# A nanobody against a RelE/ParE family toxin

A tyrosine projecting from a helix marked this site on the type II toxin-antitoxin system RelE/ParE family toxin, and all three CDR loops of the starting nanobody met it. All structures and binding outcomes here were computed, and none was measured.

Target: MAELNFHPSIYQEVQEAYSWYEQQAAGLGEVFIGELEAACESIRSLPETWPKFGKRTRRFLLTKFPYAVVYTPSTSTCHVVAVELNRFAVASKPGSFPRDQVD

Starting binder: EVQLVESGGGVVQPGRSLRLSCAASGFTFRGYIMHWVRQAPGKGLEWIGNIFFSVIKLYNPSLKSLVTISRDDSTNTLYLQMNSLRAEDTAIYYCAREPFGSYSTDVNDLDSWGKGTLVTVSS

The two are predicted to dock like this:
Amino acid sequence: MAELNFHPSIYQEVQEAYSWYEQQAAGLGEVFIGELEAACESIRSLPETWPKFGKRTRRFLLTKFPYAVVYTPSTSTCHVVAVELNRFAVASKPGSFPRDQVD
Amino acid sequence: EVQLVESGGGVVQPGRSLRLSCAASGFTFRGYIMHWVRQAPGKGLEWIGNIFFSVIKLYNPSLKSLVTISRDDSTNTLYLQMNSLRAEDTAIYYCAREPFGSYSTDVNDLDSWGKGTLVTVSS
Repeated sequence: MAELNFHPSIYQEVQEAYSWYEQQAAGLGEVFIGELEAACESIRSLPETWPKFGKRTRRFLLTKFPYAVVYTPSTSTCHVVAVELNRFAVASKPGSFPRDQVD
Repeated sequence: EVQLVESGGGVVQPGRSLRLSCAASGFTFRGYIMHWVRQAPGKGLEWIGNIFFSVIKLYNPSLKSLVTISRDDSTNTLYLQMNSLRAEDTAIYYCAREPFGSYSTDVNDLDSWGKGTLVTVSS
């Protein structure tokens, strides 16, 4: 199984997403974290099977949440470079959908 | 009140392994980024690494091959596994909590600290 190494900016993205979902409904942030943890395990066990996204990156889409885990695959260490909104990219790069702008 | 209590320190021989624990109380442990920091005799604080939830971790590059951080949110416990210990790993080991919104590896930004547990690596 590959080891995961996380870019420091991911801590803020995950904590903000968790807090936002908990504000929407108690326990929803826990469901988000559970899916993220499962995604990380899927990437660790099969780092080369998920869809290519950029030149050297792959993307794992969460099922219940509009987030993706973007990483560089390796048999020893995968570098997770983003945990970002994917489903609602408007006129801009895939990334944080404006959390303060979601209706 | 926030409390962090480290345990598991002691005297160990070089080359051995040791697991430290940090019992947390007084806050919702699962939602916080937790850190390990050490201070060798006569030296400043050295950041070891942090952990957020069970899988999001970052380590001091100079220590990455020697340490593993884990946590058990059901028992509010943070762990530090140290392997192949050397005399230079002799230090007081602290667990510390990062306040929400900090997102820093700077030890000066940690808001709650344990009293530490002493690890002495000696023949």

That tyrosine was target Tyr11. Numbering runs sequentially along each chain, without an antibody scheme. Each mutant was made from the reference, the best binder up to that point, and compared with it.

## CDR1 and CDR2 around target Tyr11

F52L replaced a CDR2 phenylalanine that lay against target Tyr11, Val14 and Gln15. Predicted affinity increased, and the mutant became the reference. Leucine kept all three contacts and binder Ile33 reached target Gln15, although binder Ser54 lost its hydrogen bond to target Glu37. The smaller side chain may have let its neighbour settle against the helix.

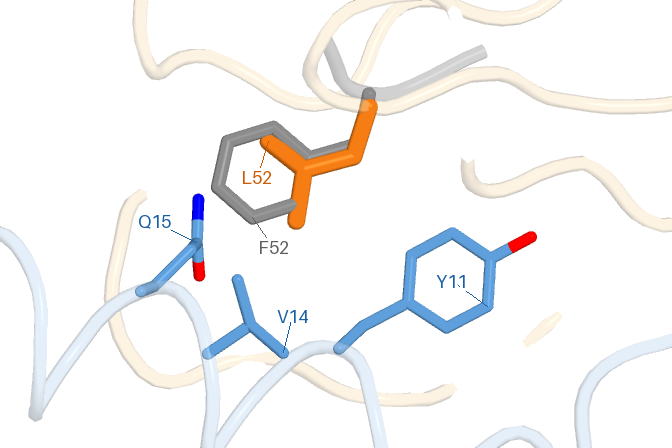
F52L with the old side chain in gray, the new one in orange and target Tyr11, Val14 and Gln15 in blue. These views use one predicted model apiece and draw its polar contacts as dashes; the text follows the consensus of the predictions, so the two can differ.

I33M changed the CDR1 isoleucine touching target Tyr11 and Gln15. The mutant was a poorer predicted binder. It could not be placed on the target with confidence, so no contacts were available to explain why.

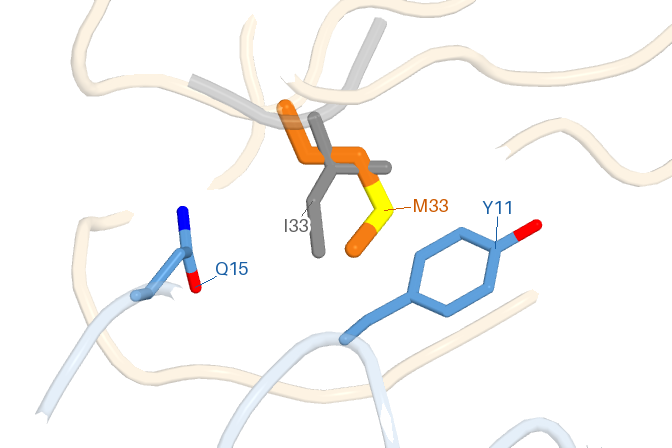
I33M beside target Tyr11 and Gln15.

K57N exchanged a CDR2 lysine that only brushed target Leu4, Asn5, Phe6 and Tyr11. Predicted affinity hardly moved, and lysine stayed. Asparagine grazed Phe6 and Tyr11, suggesting that neither side chain contributed much.

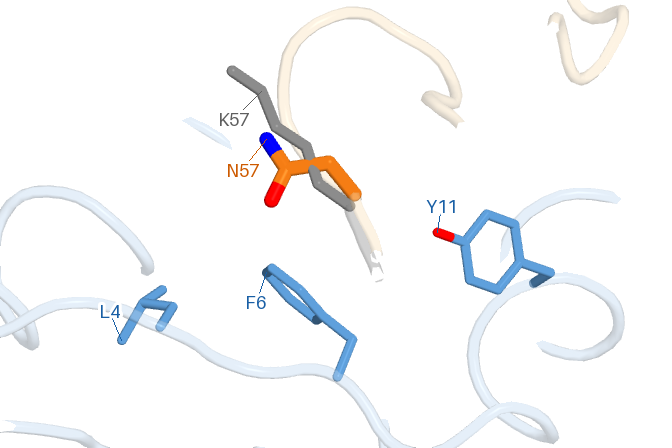
K57N near target Leu4, Phe6 and Tyr11.

L58D put a charge in place of a CDR2 leucine that rested on target Pro8 and made a backbone hydrogen bond to Tyr11. The substitution was predicted to strengthen binding and was kept. Aspartate retained the bond but gave up Pro8, and binder Tyr103 left target Gln12. Binder framework Lys64 gained a salt bridge to target Glu3, while in CDR3 Phe100 reached target Ser19 and the Gly101 backbone bonded to target Gln15. The benefit may have come from a small shift of the whole binder.

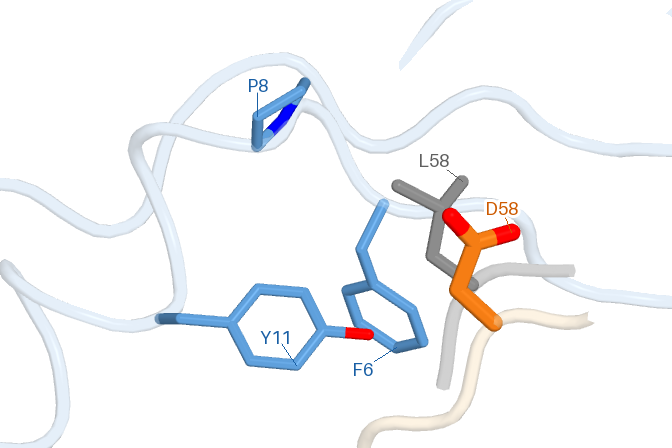
L58D with target Phe6, Pro8 and Tyr11.

D58V then replaced that aspartate, whose backbone bonded to target Tyr11. Predicted affinity decreased. Valine lay against target Phe6 and Tyr11, but the bond disappeared, as did CDR3's contacts with target Pro8 and Ser19 and its backbone bond to Gln15. With both leucine and valine behind aspartate, the position seemed to suit a polar residue.

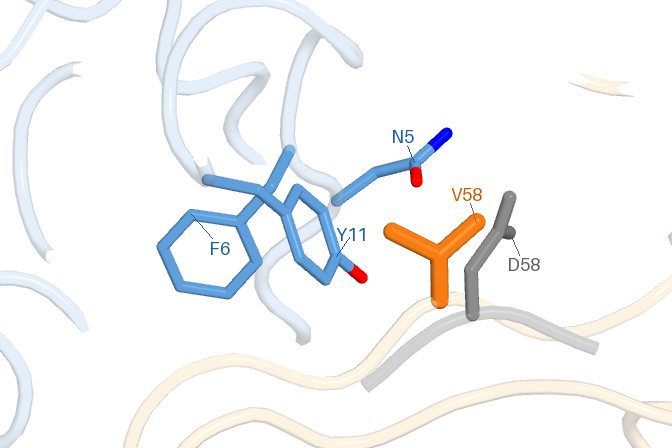
D58V with target Asn5, Phe6 and Tyr11.

## CDR3 and CDR1 along the target helices

S102T+L110F altered two CDR3 residues: Ser102 skimmed target Gln15, and Leu110 had no lasting target contact. This mutant was expected to be a stronger binder, and both substitutions were carried forward. Thr102 lightly touched target Gln12 and Gln15, while Phe110 also lacked a steady partner. The contacts did not explain the gain, and neither substitution could be credited alone.

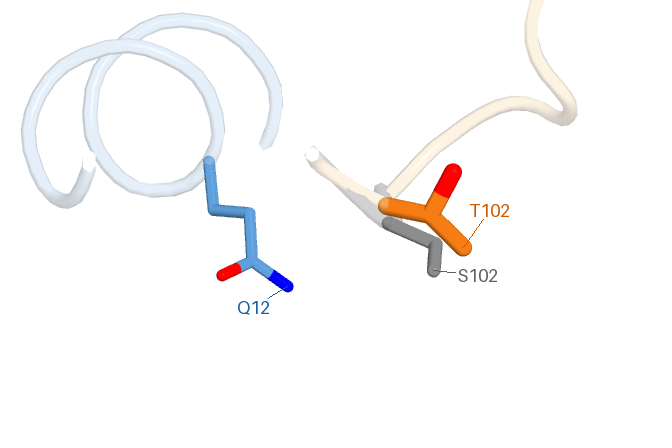
S102T near target Gln12.

I33L swapped the binder isoleucine on target Tyr11 and Gln15 for its isomer. The change was predicted to weaken binding. Leucine held Tyr11 but lost Gln15. As methionine had also fallen short, isoleucine's branch close to the backbone probably mattered more than hydrophobicity alone.

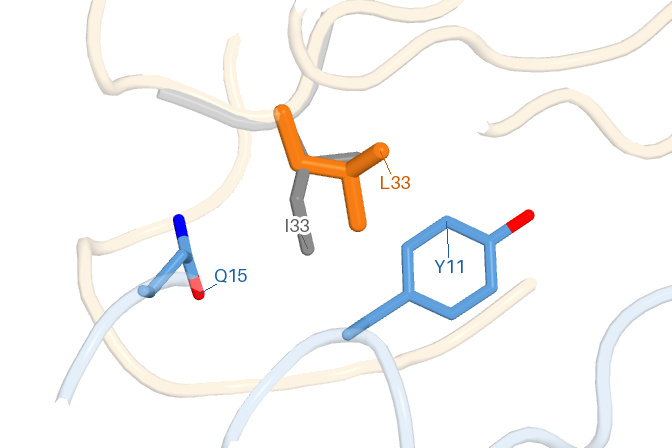
I33L beside target Tyr11 and Gln15.

G101I added a side chain to the CDR3 glycine whose backbone bonded to target Gln12 and Gln15. The result was a poorer predicted binder. Isoleucine touched target Gln12, Gln15 and Glu16, but the bond to Gln12 was gone. Hydrocarbon against three polar residues was probably a poor trade for it.

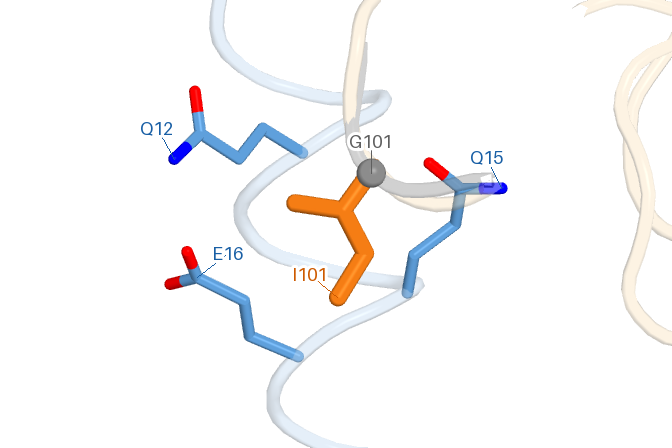
G101I with target Gln12, Gln15 and Glu16.

E98D shortened a CDR3 glutamate that made no consistent contact with the target. Predicted affinity decreased. Aspartate made none either, but binder Gly101 lost its backbone bond to target Gln12, hinting that the longer glutamate supported the loop's shape.

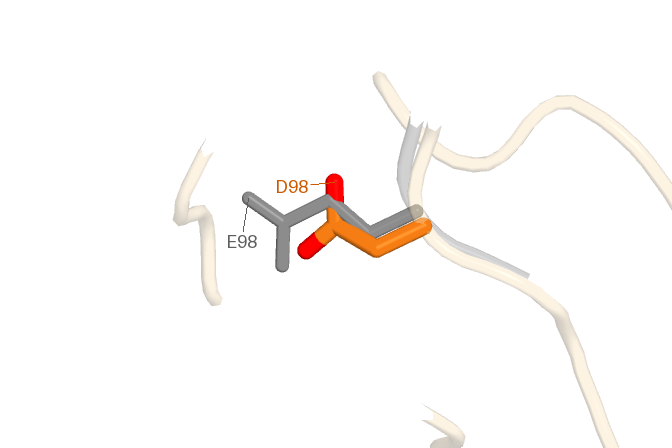
E98D, with no target residue close enough to be drawn.

R30L+Y103M replaced the CDR1 arginine salt-bridged to target Glu30 and the CDR3 tyrosine lying on target Pro8 and Tyr11. The pair was predicted to weaken binding. Leu30 touched target Tyr18 and Glu30 without a salt bridge, and Met103 kept only Tyr11. Binder Ser54 gained bonds to target Glu37, while binder Gly101 lost its bond to target Gln12. The missing charge, the missing ring or both could have been responsible.

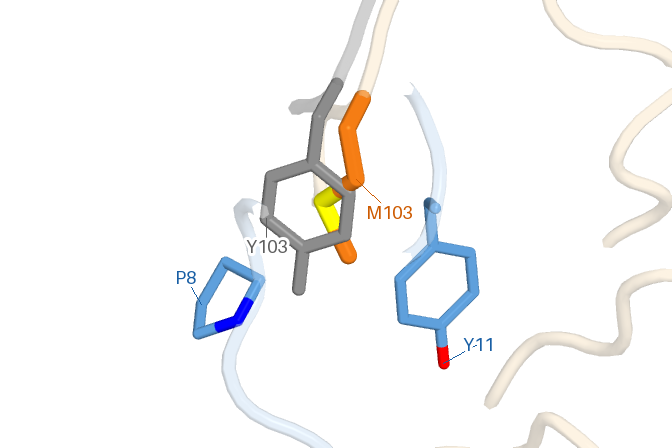
Y103M beside target Pro8 and Tyr11.

## The CDR2 tip and the hydrophobic patch

I56Y+Y103W enlarged CDR2 Ile56, which sat on target Phe6, Tyr11 and Val14, and CDR3 Tyr103, on target Pro8 and Tyr11. This mutant was expected to be a far weaker binder. Tyr56 additionally reached target Ile10 and Leu36, Trp103 kept the old partners, and binder Ser54 bonded to target Glu37. Crowding or a buried hydroxyl might have outweighed the added contacts, but the two substitutions were not separated.

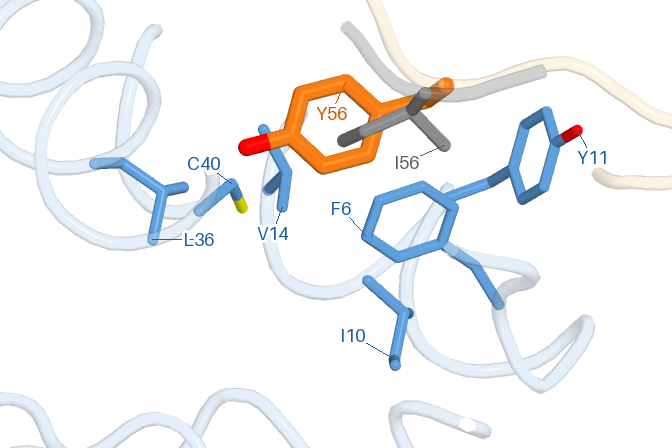
I56Y among target Phe6, Ile10, Tyr11, Val14, Leu36 and Cys40.

I56L reshaped the same isoleucine on target Phe6, Tyr11 and Val14. Predicted binding was about the same, and the reference stood. Leucine kept those partners and added target Ile10, and the backbone of binder Lys57 bonded to target Tyr11. The patch apparently accepted either aliphatic shape at this size.

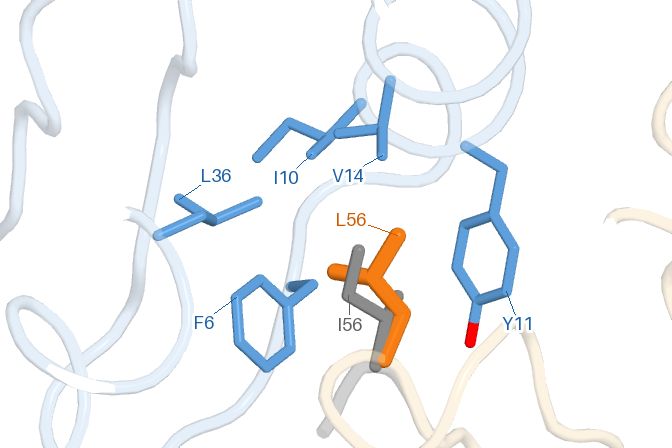
I56L among target Phe6, Ile10, Tyr11, Val14 and Leu36.

V55W placed a large ring where a CDR2 valine met target Glu37 and Cys40. The mutant was a better predicted binder and became the reference. Tryptophan kept both contacts, extended to target Phe6 and Leu36, and hydrogen-bonded to Glu37. Indole probably suited this mixed surface because it could cover nonpolar residues while offering its NH to the acid.

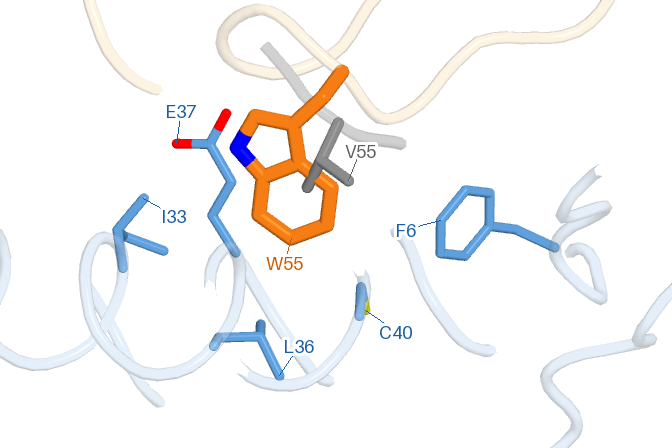
V55W with target Phe6, Ile33, Leu36, Glu37 and Cys40.

F53G removed the CDR2 ring resting on target Val14, Tyr18 and Ile33. Predicted affinity decreased. Glycine had no stable contact. Binder Arg30 and Trp55 moved onto target Ile33, and the bond to target Glu37 passed from binder Trp55 to Ser54. These adjustments apparently could not replace the ring's hydrophobic cover.

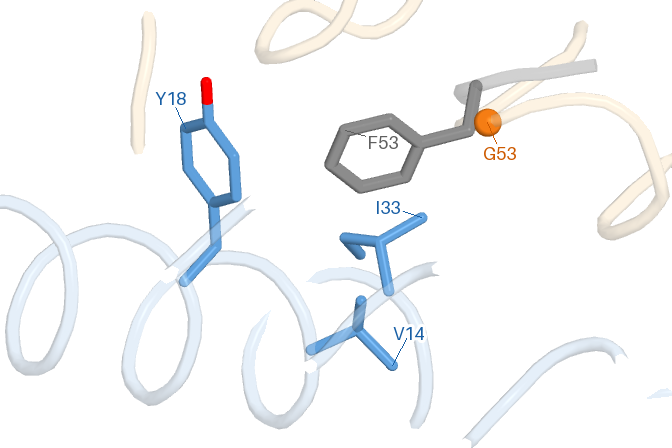
F53G with target Val14, Tyr18 and Ile33.

## The loops around target Gln15, Glu30 and Glu37

I33F introduced a ring where the binder's isoleucine touched target Tyr11 and Gln15. It gave a far poorer predicted binder. Phenylalanine kept only Tyr11, and binder Asn50 and Leu52 both lost that tyrosine, including Asn50's hydrogen bond, though binder Arg30 gained target Tyr18. The ring probably displaced its neighbours from the centre of the site.

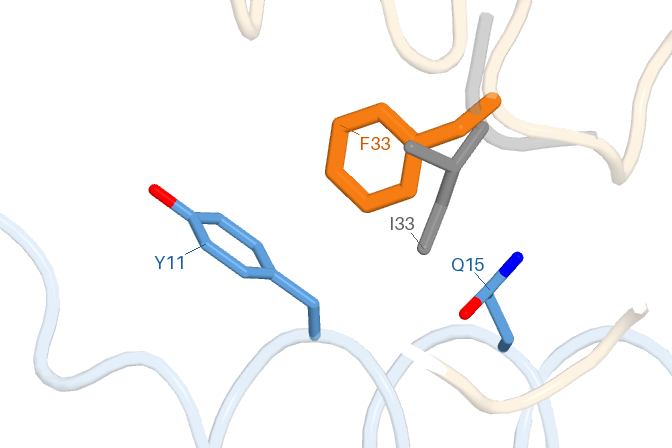
I33F beside target Tyr11 and Gln15.

R30K exchanged the CDR1 arginine paired with target Glu30. Predicted affinity was essentially unchanged, so arginine remained. Lysine preserved the salt bridge and also touched target Tyr18, suggesting that either positive side chain could serve.

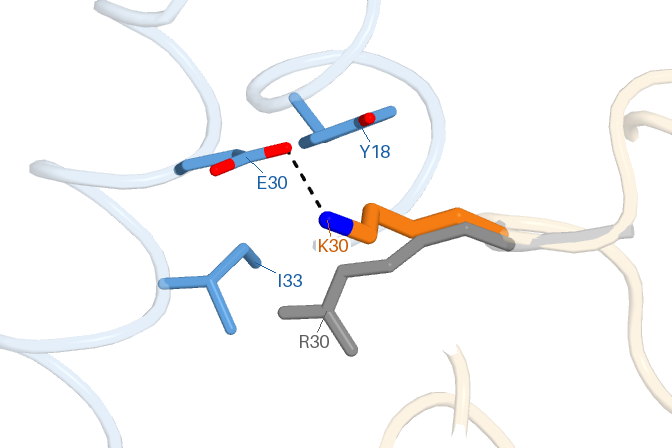
R30K with target Tyr18, Glu30 and Ile33.

L52F restored phenylalanine where the CDR2 leucine met target Tyr11, Val14 and Gln15. The reversal was predicted to weaken binding. The ring had the same partners, but binder Ile33 lost target Gln15 and binder Phe53 lost target Val14. This mirrored F52L and supported the inference that bulk here hindered neighbouring side chains.

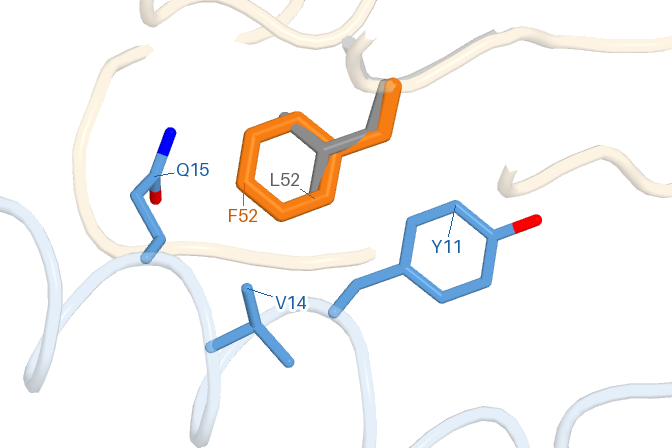
L52F with target Tyr11, Val14 and Gln15.

W55I+F100L replaced two binder aromatics: Trp55, on target Phe6, Leu36, Glu37 and Cys40, and Phe100, on target Gln15 and Ser19. The mutant was expected to be a weaker binder. Ile55 kept only Leu36 and Glu37, without the hydrogen bond, and Leu100 merely grazed Gln15. Binder Gly101 lost its bond to target Gln15, while binder Lys64 gained one to target Asn5. Reduced coverage at either position could have explained the decline.

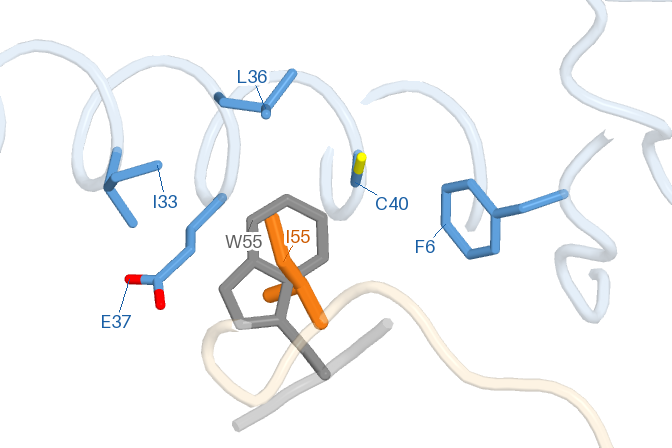
W55I with target Phe6, Ile33, Leu36, Glu37 and Cys40.

G31D+Y103L changed a CDR1 glycine with a backbone bond to target Gln15, together with the CDR3 tyrosine on target Pro8 and Tyr11. Predicted affinity decreased sharply. Asp31 kept the bond, but Leu103 shifted to target Ser9 and Gln12. CDR3 also lost its contact with target Ser19 and its backbone bond to Gln15, while binder Trp55 gained target Ile33. A disturbed CDR3 was a plausible cause, though either substitution could have produced it.

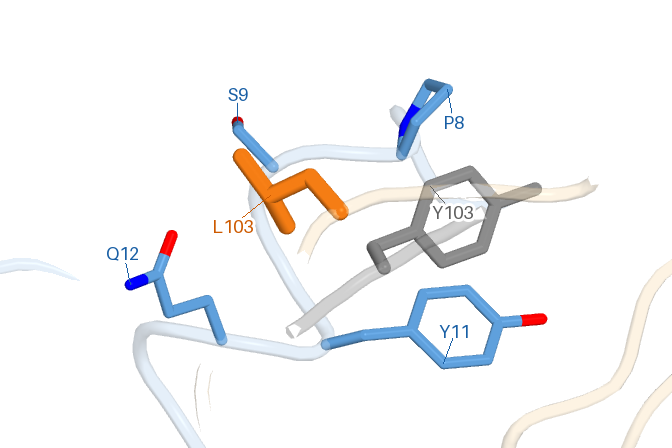
Y103L with target Pro8, Ser9, Tyr11 and Gln12.

## The whole interface

The best design carried F52L+V55W+L58D+S102T+L110F. It was a far better predicted binder than the start, and its interface was modelled with confidence.

Final binder: EVQLVESGGGVVQPGRSLRLSCAASGFTFRGYIMHWVRQAPGKGLEWIGNILFSWIKDYNPSLKSLVTISRDDSTNTLYLQMNSLRAEDTAIYYCAREPFGTYSTDVNDFDSWGKGTLVTVSS

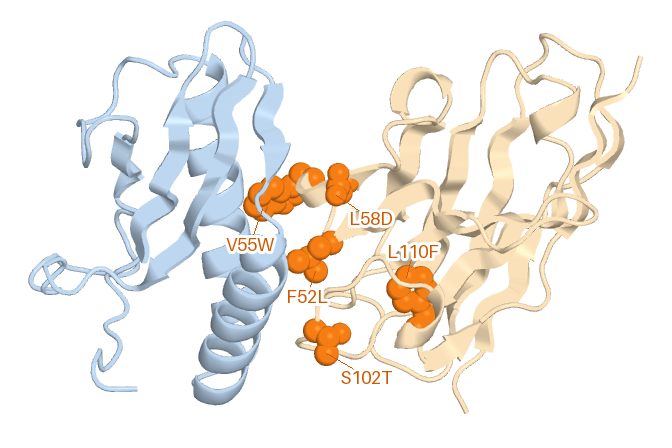
The final complex, with the target in pale blue, the binder in pale orange and side chains differing from the start as orange spheres.

The predictions favored a close fit around target Tyr11, Val14 and Gln15, built from medium aliphatic binder residues: isoleucine at 33, leucine at 52 and either at 56. Binder Asn50 and the backbone of Asp58 supplied hydrogen bonds to target Tyr11. Aromatic rings suited the adjoining surface, with binder Phe53 on target Val14, Tyr18 and Ile33, and binder Trp55 spanning target Phe6, Leu36, Glu37 and Cys40.

In CDR3 they favored Gly101, with its backbone bonds to target Gln12 and Gln15, and Glu98, perhaps as loop support. The case for Phe100, Thr102, Tyr103, Phe110 and a positive charge at binder position 30 was less certain, since it rested on paired substitutions. The changes to avoid were rings at binder positions 33 and 52, and possibly 56, leucine or valine at 58, bulk at 101 and removal of the side chain at 53.